Scientist: How does a small protein grip a surface where exposed aromatic rings and backbone hydrogen-bonding groups lie among charged side chains? The target is a Nevskiaceae NifU homolog involved in Fe-S cluster formation.

Its sequence is: MNETDNVYAYPQAVWMRFRDPRHAGVLEGHDVRRVYARTPAASAVIELSIAVGPPLRVRFRAHGCPYTIAVGEWLAETLEREGLADLDRWQAGSIRQALEIPEERTHCALMGEDLIRALESVVKSSHPSS

The starting 74-residue minibinder is: SKKKLKKFKKLVKELEEILKKNPNVNAYFAAIEILEEAIKELDDEDVEEAKKLVEEFKKKYGKKYEELFKKNFQ

Here is the predicted structure of the unmutated complex.
Amino acid sequence: MNETDNVYAYPQAVWMRFRDPRHAGVLEGHDVRRVYARTPAASAVIELSIAVGPPLRVRFRAHGCPYTIAVGEWLAETLEREGLADLDRWQAGSIRQALEIPEERTHCALMGEDLIRALESVVKSSHPSS
Amino acid sequence: SKKKLKKFKKLVKELEEILKKNPNVNAYFAAIEILEEAIKELDDEDVEEAKKLVEEFKKKYGKKYEELFKKNFQ
């Protein structure tokens, strides 16, 4: 994106992920786990598909504003990069900071936190070997 | 004013490409939000033309992507 084409005021981290979400998709298979987050009015939703691996693969589907879509992409890329250990480090505050989510859109970061908490539950039930 | 409207039309075209490129991400509602916010930055004389472009966008894509939302998330 360059200055001559910028007619909107979304943070770059959000805009880049909205326009080219490289982890958009759905994974299939009995070894795939899915977790969801929705706003109370059901106007926004994020679904993560997680194939635990190796290799770990994460894909997402989403419906909502540009921040909602960016949260989905950020989570997918971050989980693939950082793995599934220490998920408690990813909270709404860390997501807001990473994507520069404004206060009035904090609900999008909370959706991301909800996904992480749901993922923790799924991983604990699948984590006996180490 | 014509420069701002030209940028708006370019944005409409970019959002169409984003929408078509990623069917797993239902970007339709995000695109409408982006366009409605962008209208606020236009000169008054261009607002009605821009609103018509948004209505054409909704007519062309709205039914398809609203149905995809229901299919995928309801």
């Amino acid at each position: 994106m360059n200055e001559t084409d910028n007619v909107y005021a979304y943070p770059q981290a959000v805009w880049m992920r909205f326009r080219d979400p490289r982890h958009a998709g759905v994974l299939e298979g009995h070894d795939v786990r899915r977790v969801y987050a929705r706003t109370p009015a059901a106007s926004a939703v994020i679904e993560l598909s997680i194939a635990v691996g190796p290799p770990l693969r994460v894909r997402f589907r989403a419906h909502g504003c540009p921040y909602t879509i960016a949260v989905g992409e950020w989570l997918a890329e971050t989980l693939e990069r950082e793995g599934l250990a220490d998920l408690d480090r990813w909270q709404a505050g860390s997501i807001r900071q990473a994507l520069e989510i404004p206060e009035e859109r904090t609900h999008c970061a909370l959706m991301g936190e909800d996904l992480i908490r749901a993922l923790e539950s799924v991983v604990k039930s699948s984590h006996p070997s180490s | 004013s014509k420069k701002k409207l030209k940028k708006f039309k370019k944005l409409v075209k970019e959002l169409e490409e984003i929408l078509k490129k990623n069917p797993n991400v239902n970007a339709y509602f995000a695109a409408i939000e982006i366009l409605e916010e962008a209208i606020k930055e236009l000169d008054d004389e261009d607002v009605e033309e821009a609103k018509k472009l948004v209505e054409e966008f909704k007519k062309k894509y709205g039914k398809k992507y609203e149905e995809l939302f229901k299919k995928n998330f309801q």

Colleague: The structures and all effects on binding discussed here are computed predictions, not measurements. The binder's first two helices cover target Phe18, and the loop between them hydrogen-bonds to the backbone of target Ala62. The third helix lies against the target strand carrying Arg61 and His63.

Scientist: What happens with two binder mutations, Ile34 to Val in helix 2 and Phe69 to Tyr in helix 3?

Colleague: Ile34 touches target Tyr10, Trp15, Phe18 and Pro66, and Phe69 touches target Val45 and His63. The design scores above the start, so both mutations carry forward. Val34 keeps Tyr10 and Trp15, and Tyr69 keeps His63. These reduced contacts don't explain the gain, and this pair alone can't assign the credit.

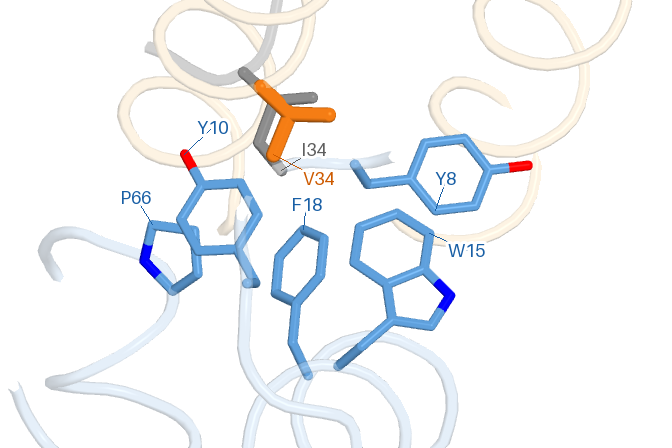
Binder Ile34 (gray) to Val (orange), with target Tyr10, Trp15, Phe18 and Pro66 in blue. Each close-up shows one of several predicted models, with close polar atoms joined by dashes; the text goes by what most predictions agree on, which may be fewer bonds.

Scientist: And Phe73 to Lys, near the end of helix 3?

Colleague: Phe73 rests against target Val45, Arg61, Ala62 and His63, with a backbone hydrogen bond to Arg38. Lysine scores below the best design so far. It loses those contacts and puts a positive charge near target Arg38, so lost packing and repulsion probably both contribute.

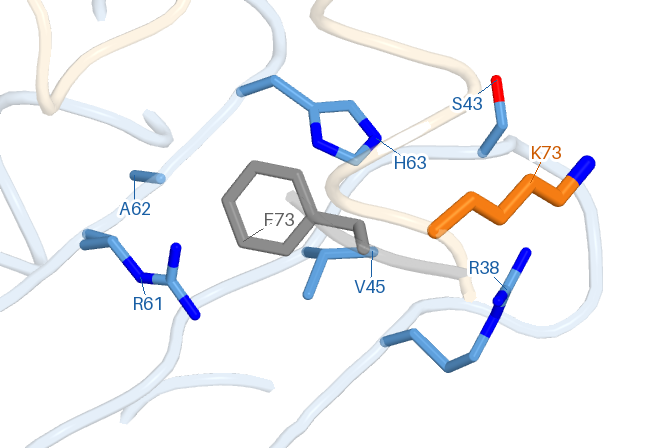
Binder Phe73 to Lys, with target Arg38, Val45 and His63.

Scientist: What about its neighbour, Asn72 to Asp?

Colleague: Asn72 lies against target Arg61 and hydrogen-bonds to it. This design scores above the best so far, and Asp72 stays. It keeps the backbone hydrogen bond and forms a salt bridge with Arg61, plausibly helping because it brings a complementary charge in nearly the same shape.

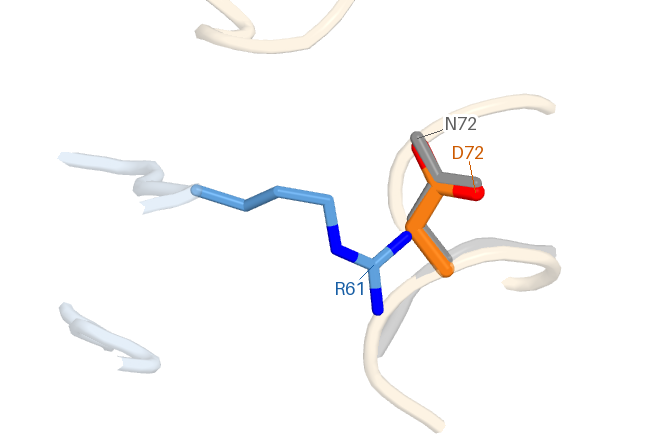
Binder Asn72 to Asp, beside target Arg61.

Scientist: Suppose we combine Ala30 to Ile, in helix 2, with Asp72 to Gln.

Colleague: Ala30 nestles against target Phe18, Cys65 and Pro66, its backbone bonded to that of Gly64, while Asp72 pairs with target Arg61. The result scores far below the best design so far. The binder can't be placed reliably, so there are no new contacts to read. Branched isoleucine may crowd that close backbone approach, but the charge at 72 is also gone.

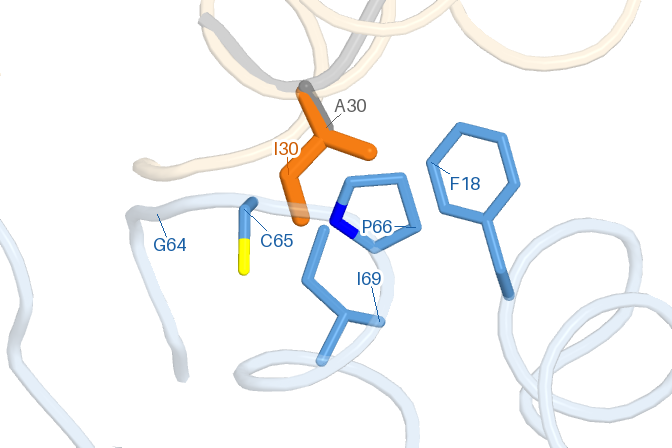
Binder Ala30 to Ile, overlaid on the earlier pose, with target Phe18, Gly64 and Pro66.

Scientist: How does Phe29 to His fare?

Colleague: Phe29, in helix 2, touches target His63 and Gly64. The design scores about level with the best so far, and phenylalanine stays. His29 keeps only Gly64, suggesting that this ring's contact with target His63 matters little.

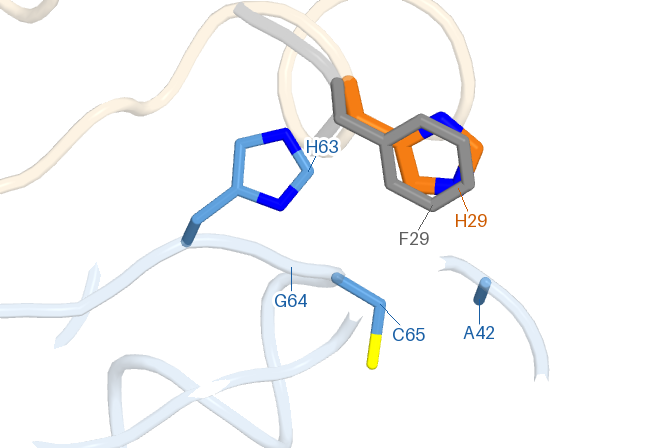
Binder Phe29 to His, near target His63 and Gly64.

Scientist: In the binder's loop, what does Asn24 to Tyr do?

Colleague: Asn24 meets target Ala24 and Gly25. Tyrosine scores above the best design so far and is carried forward. It also reaches target Val26 and Arg61, and its backbone bonds to that of Ala62. The broad ring probably helps seat the loop against the strand, outweighing the loss of binder Asp72's salt bridge.

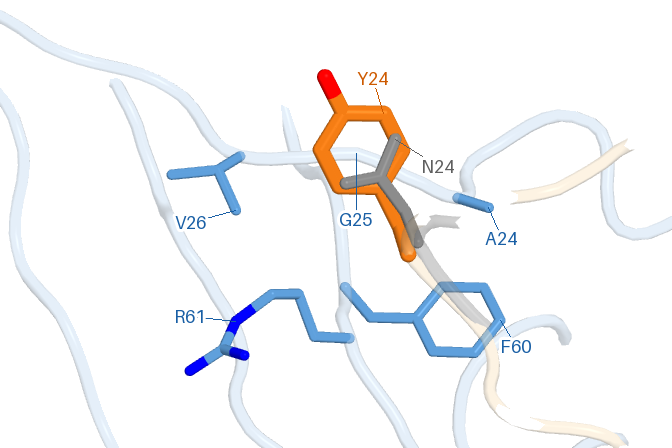
Binder Asn24 to Tyr, with target Ala24, Gly25, Val26 and Arg61.

Scientist: What about Ala30 to Phe on its own?

Colleague: That replaces the methyl group lying against target Phe18, Cys65 and Pro66. It scores far below the best design so far. The binder shifts, with Phe30 meeting target Tyr8, Tyr10, Trp15 and Phe18. The backbone bond to target Gly64 disappears, as does binder Glu33's bond to target Tyr10. I infer that the original pose has no room for a ring here.

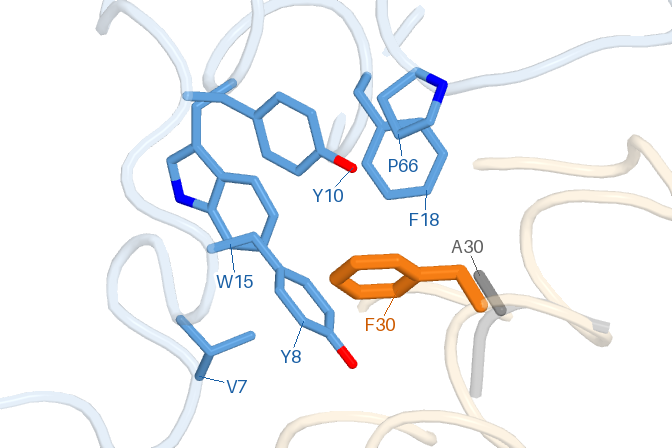
Binder Ala30 to Phe, the old binder overlaid on the new pose, with target Tyr10, Trp15 and Phe18.

Scientist: And Phe73 to Tyr?

Colleague: This adds a hydroxyl to the ring covering target Val45 and Arg61 through His63. The design scores below the best so far. Tyr73 keeps those contacts and even bonds to target Ala62's backbone, while binder Asp72 trades its backbone bond to target Arg61 for a salt bridge. Stripping water from the hydroxyl may cost more than the new bond repays.

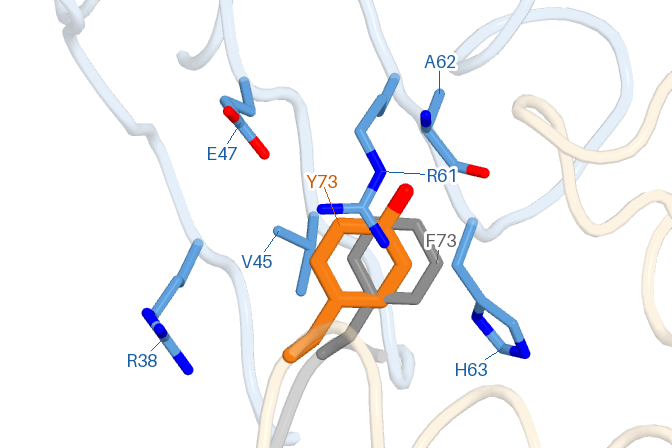
Binder Phe73 to Tyr, with target Val45, Arg61, Ala62 and His63.

Scientist: How about Asn26 to Leu in the loop, together with Tyr69 to Arg?

Colleague: Asn26 touches target His63 and pairs backbones with Ala62, and Tyr69 touches target Ser43 and His63. Together the mutations score below the best design so far. Leu26 preserves its predecessor's contacts. Arg69 keeps His63 but exchanges Ser43 for a bond to target Ala42's backbone. Losing the ring might matter, though either mutation could be responsible.

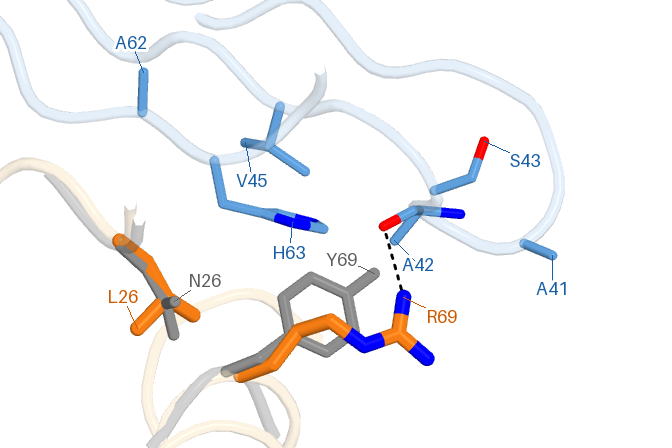
Binder Asn26 to Leu and Tyr69 to Arg, with target Ala42, Ser43, Ala62 and His63.

Scientist: What does Ala38 to Met do in helix 2?

Colleague: Ala38 has no lasting contact with the target. Methionine scores about the same as the best design so far and isn't kept. It only grazes target Val7 and Ala9, probably burying too little surface to matter.

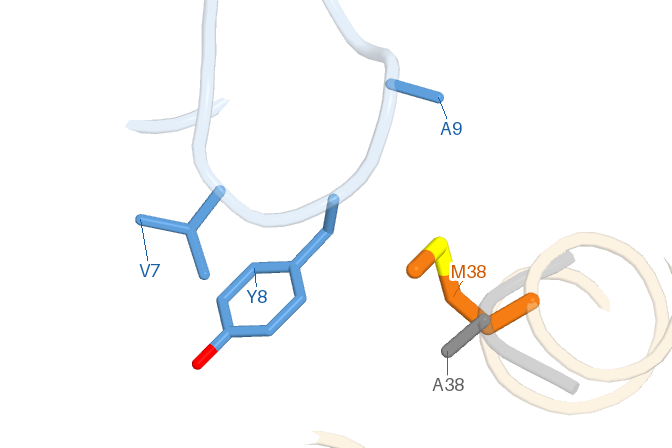
Binder Ala38 to Met, near target Val7, Tyr8 and Ala9.

Scientist: And returning Tyr69 to Phe?

Colleague: Tyr69 sits against target Ser43 and His63. The reversal scores below the best design so far. Phe69 retains only His63, so the hydroxyl seems useful, perhaps by extending the ring toward the polar serine. This isolates a predicted benefit for Tyr69, while binder Val34's contribution remains unknown.

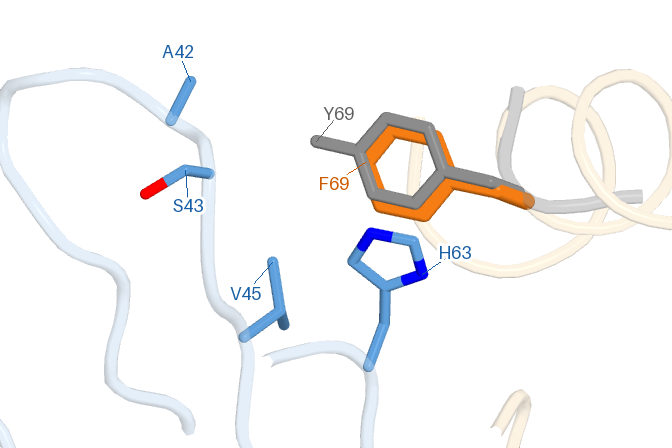
Binder Tyr69 to Phe, beside target Ser43 and His63.

Scientist: Take Val25 to Ile in the loop, with Glu48 to Lys in helix 3.

Colleague: Val25 touches target Phe60 and Ile69, whereas Glu48 makes no consistent contact. The pair scores roughly level with the best design so far, and neither is adopted. Ile25 adds target Ala24 and Arg61, and Lys48 remains unengaged. The site apparently tolerates an extra carbon.

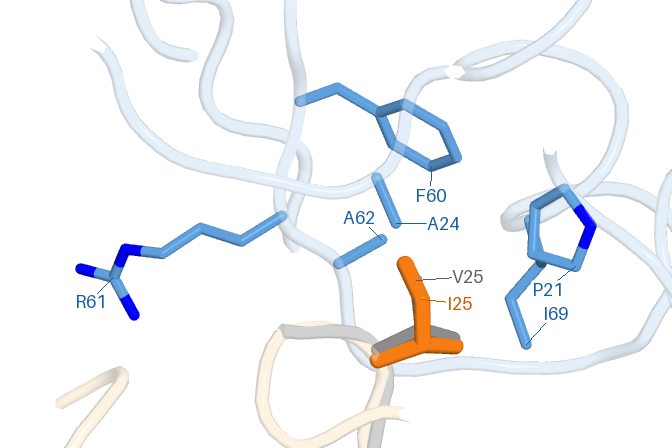
Binder Val25 to Ile, with target Ala24, Phe60, Arg61 and Ile69.

Scientist: What of Glu14 to Met in helix 1, plus Phe73 to Gln?

Colleague: Glu14 forms a salt bridge with target Arg19, and Phe73 covers the target patch around Val45 and His63. This design scores far below the best so far. Met14 merely brushes target Trp15 and Arg19, and Gln73 touches only target Ala42. A charge pair and a nonpolar anchor vanish together, so both may contribute.

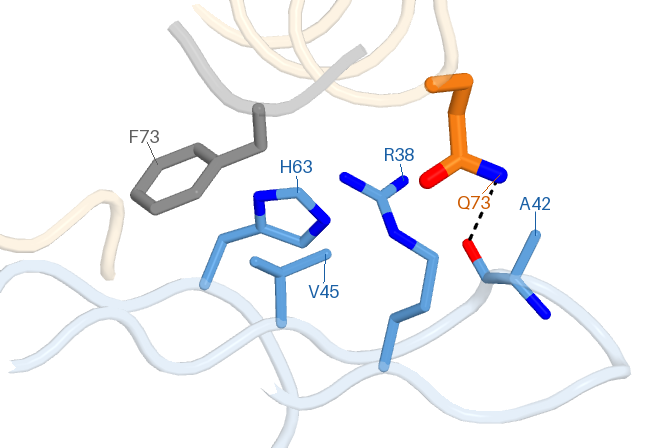
Binder Phe73 to Gln, the old binder overlaid on the new pose, with target Ala42, Val45 and His63.

Scientist: And Val25 to Phe?

Colleague: Valine is tucked against target Phe60 and Ile69. With phenylalanine, the design scores far below the best so far. The ring keeps Ile69 and reaches target Pro21, Ala24, Arg61 and Ala62, but leaves Phe60. Binder Tyr24 also loses its backbone bond to Ala62. Being bulkier than isoleucine, the ring probably wedges the loop out of position.

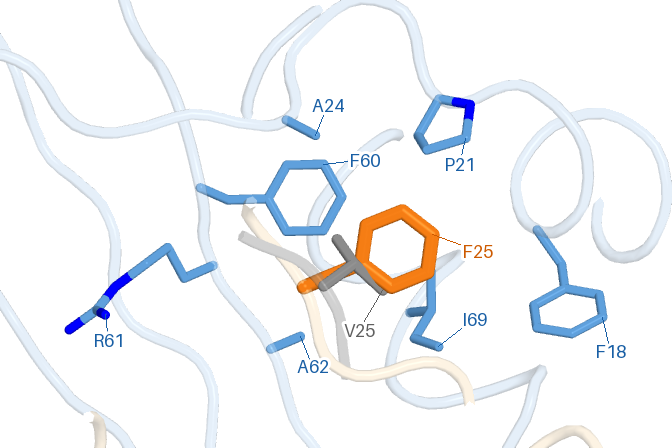
Binder Val25 to Phe, with target Pro21, Phe60, Ala62 and Ile69.

Scientist: How do Glu33 to Ala and Asp72 to Tyr fare together?

Colleague: Glu33, in helix 2, hydrogen-bonds to target Tyr10 and forms a salt bridge with Arg105. Asp72 has a backbone bond to target Arg61. The combination scores far below the best design so far. Ala33 scarcely reaches Tyr10, while Tyr72 keeps the backbone bond and leans on Arg61. Losing glutamate's polar contacts seems the likelier cause, though it isn't isolated.

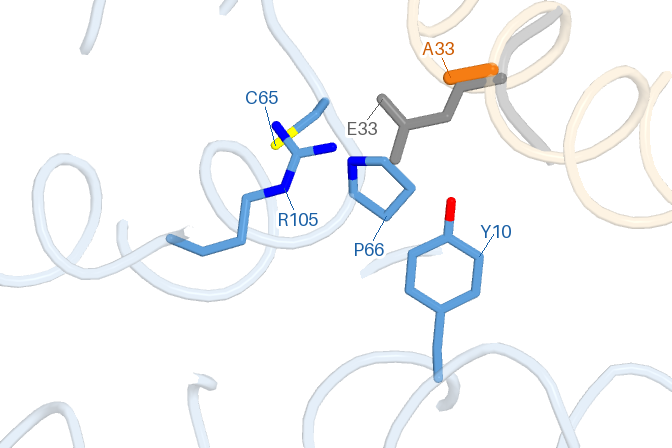
Binder Glu33 to Ala, near target Tyr10 and Arg105.

Scientist: What about Glu33 to Tyr with Phe73 to Leu?

Colleague: Glu33 links target Tyr10 and Arg105, and Phe73 contacts target Arg38, Val45 and Arg61 through His63. These mutations score far below the best design so far. Tyr33 touches target Tyr10, Cys65 and Pro66 and hydrogen-bonds to Arg105, but can't form a salt bridge. Leu73 keeps the packing partners without the backbone bond to Arg38, and binder Tyr24 loses its bond to target Ala62. The missing charge, the missing flat ring or both could explain it.

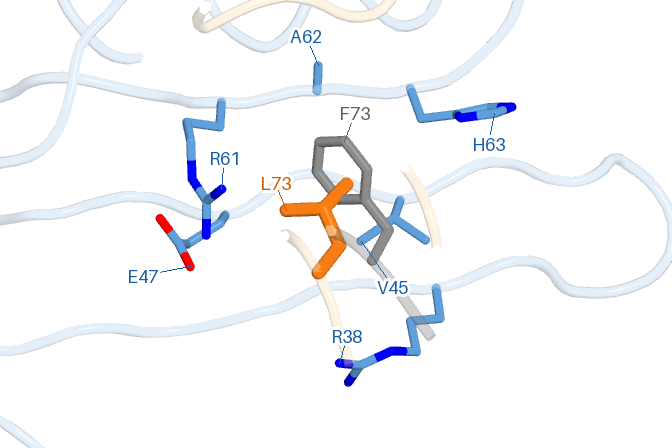
Binder Phe73 to Leu, with target Arg38, Val45 and His63.

Scientist: And Tyr24 to Trp?

Colleague: Tyr24 spans target Ala24, Gly25, Val26 and Arg61 and pairs backbones with Ala62. Tryptophan scores on a par with the best design so far, so tyrosine stays. The contacts are unchanged, suggesting that either ring covers the available surface.

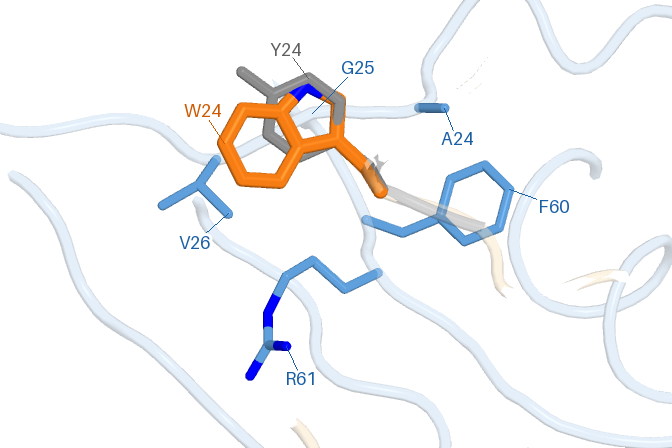
Binder Tyr24 to Trp, with target Ala24, Gly25, Val26 and Arg61.

Scientist: Which design is best overall?

Colleague: The one carrying Asn24 to Tyr, Ile34 to Val, Phe69 to Tyr and Asn72 to Asp. It scores far above the start, and its interface is predicted with confidence.

Its sequence is: SKKKLKKFKKLVKELEEILKKNPYVNAYFAAIEVLEEAIKELDDEDVEEAKKLVEEFKKKYGKKYEELYKKDFQ

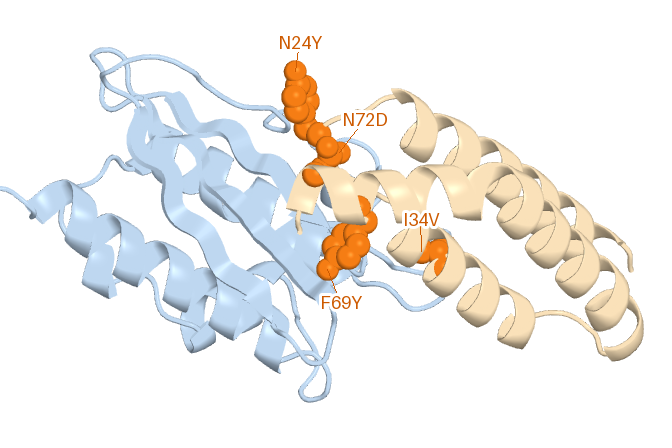
The final complex, with the target pale blue, the binder pale orange and side chains that differ from the start as orange spheres.

Scientist: So what does this target want from a binder?

Colleague: The predictions favor a close backbone fit, with binder positions 24 and 26 bonded to target Ala62 and position 30 to target Gly64. That fit goes with tyrosine or tryptophan at 24, a modest aliphatic residue such as valine or isoleucine at 25, and a small alanine at 30. In helix 3, they favor tyrosine at 69 and phenylalanine at 73, both against target His63, so a hydroxyl suits one site and not the other. Aspartate is favored over asparagine at 72, although its salt bridge comes and goes.

The best design also keeps binder Leu15 and Ile18 against target Phe18, and pairs binder Glu14, Lys21 and Glu33 with target Arg19, Asp20 and Arg105, respectively, though none of these is tested alone. The predictions argue against bulky rings at 25 or 30, against replacing Phe73 and, less certainly, against removing the charge at 33. Extra side-chain contacts seem a poor trade here when they cost a backbone hydrogen bond.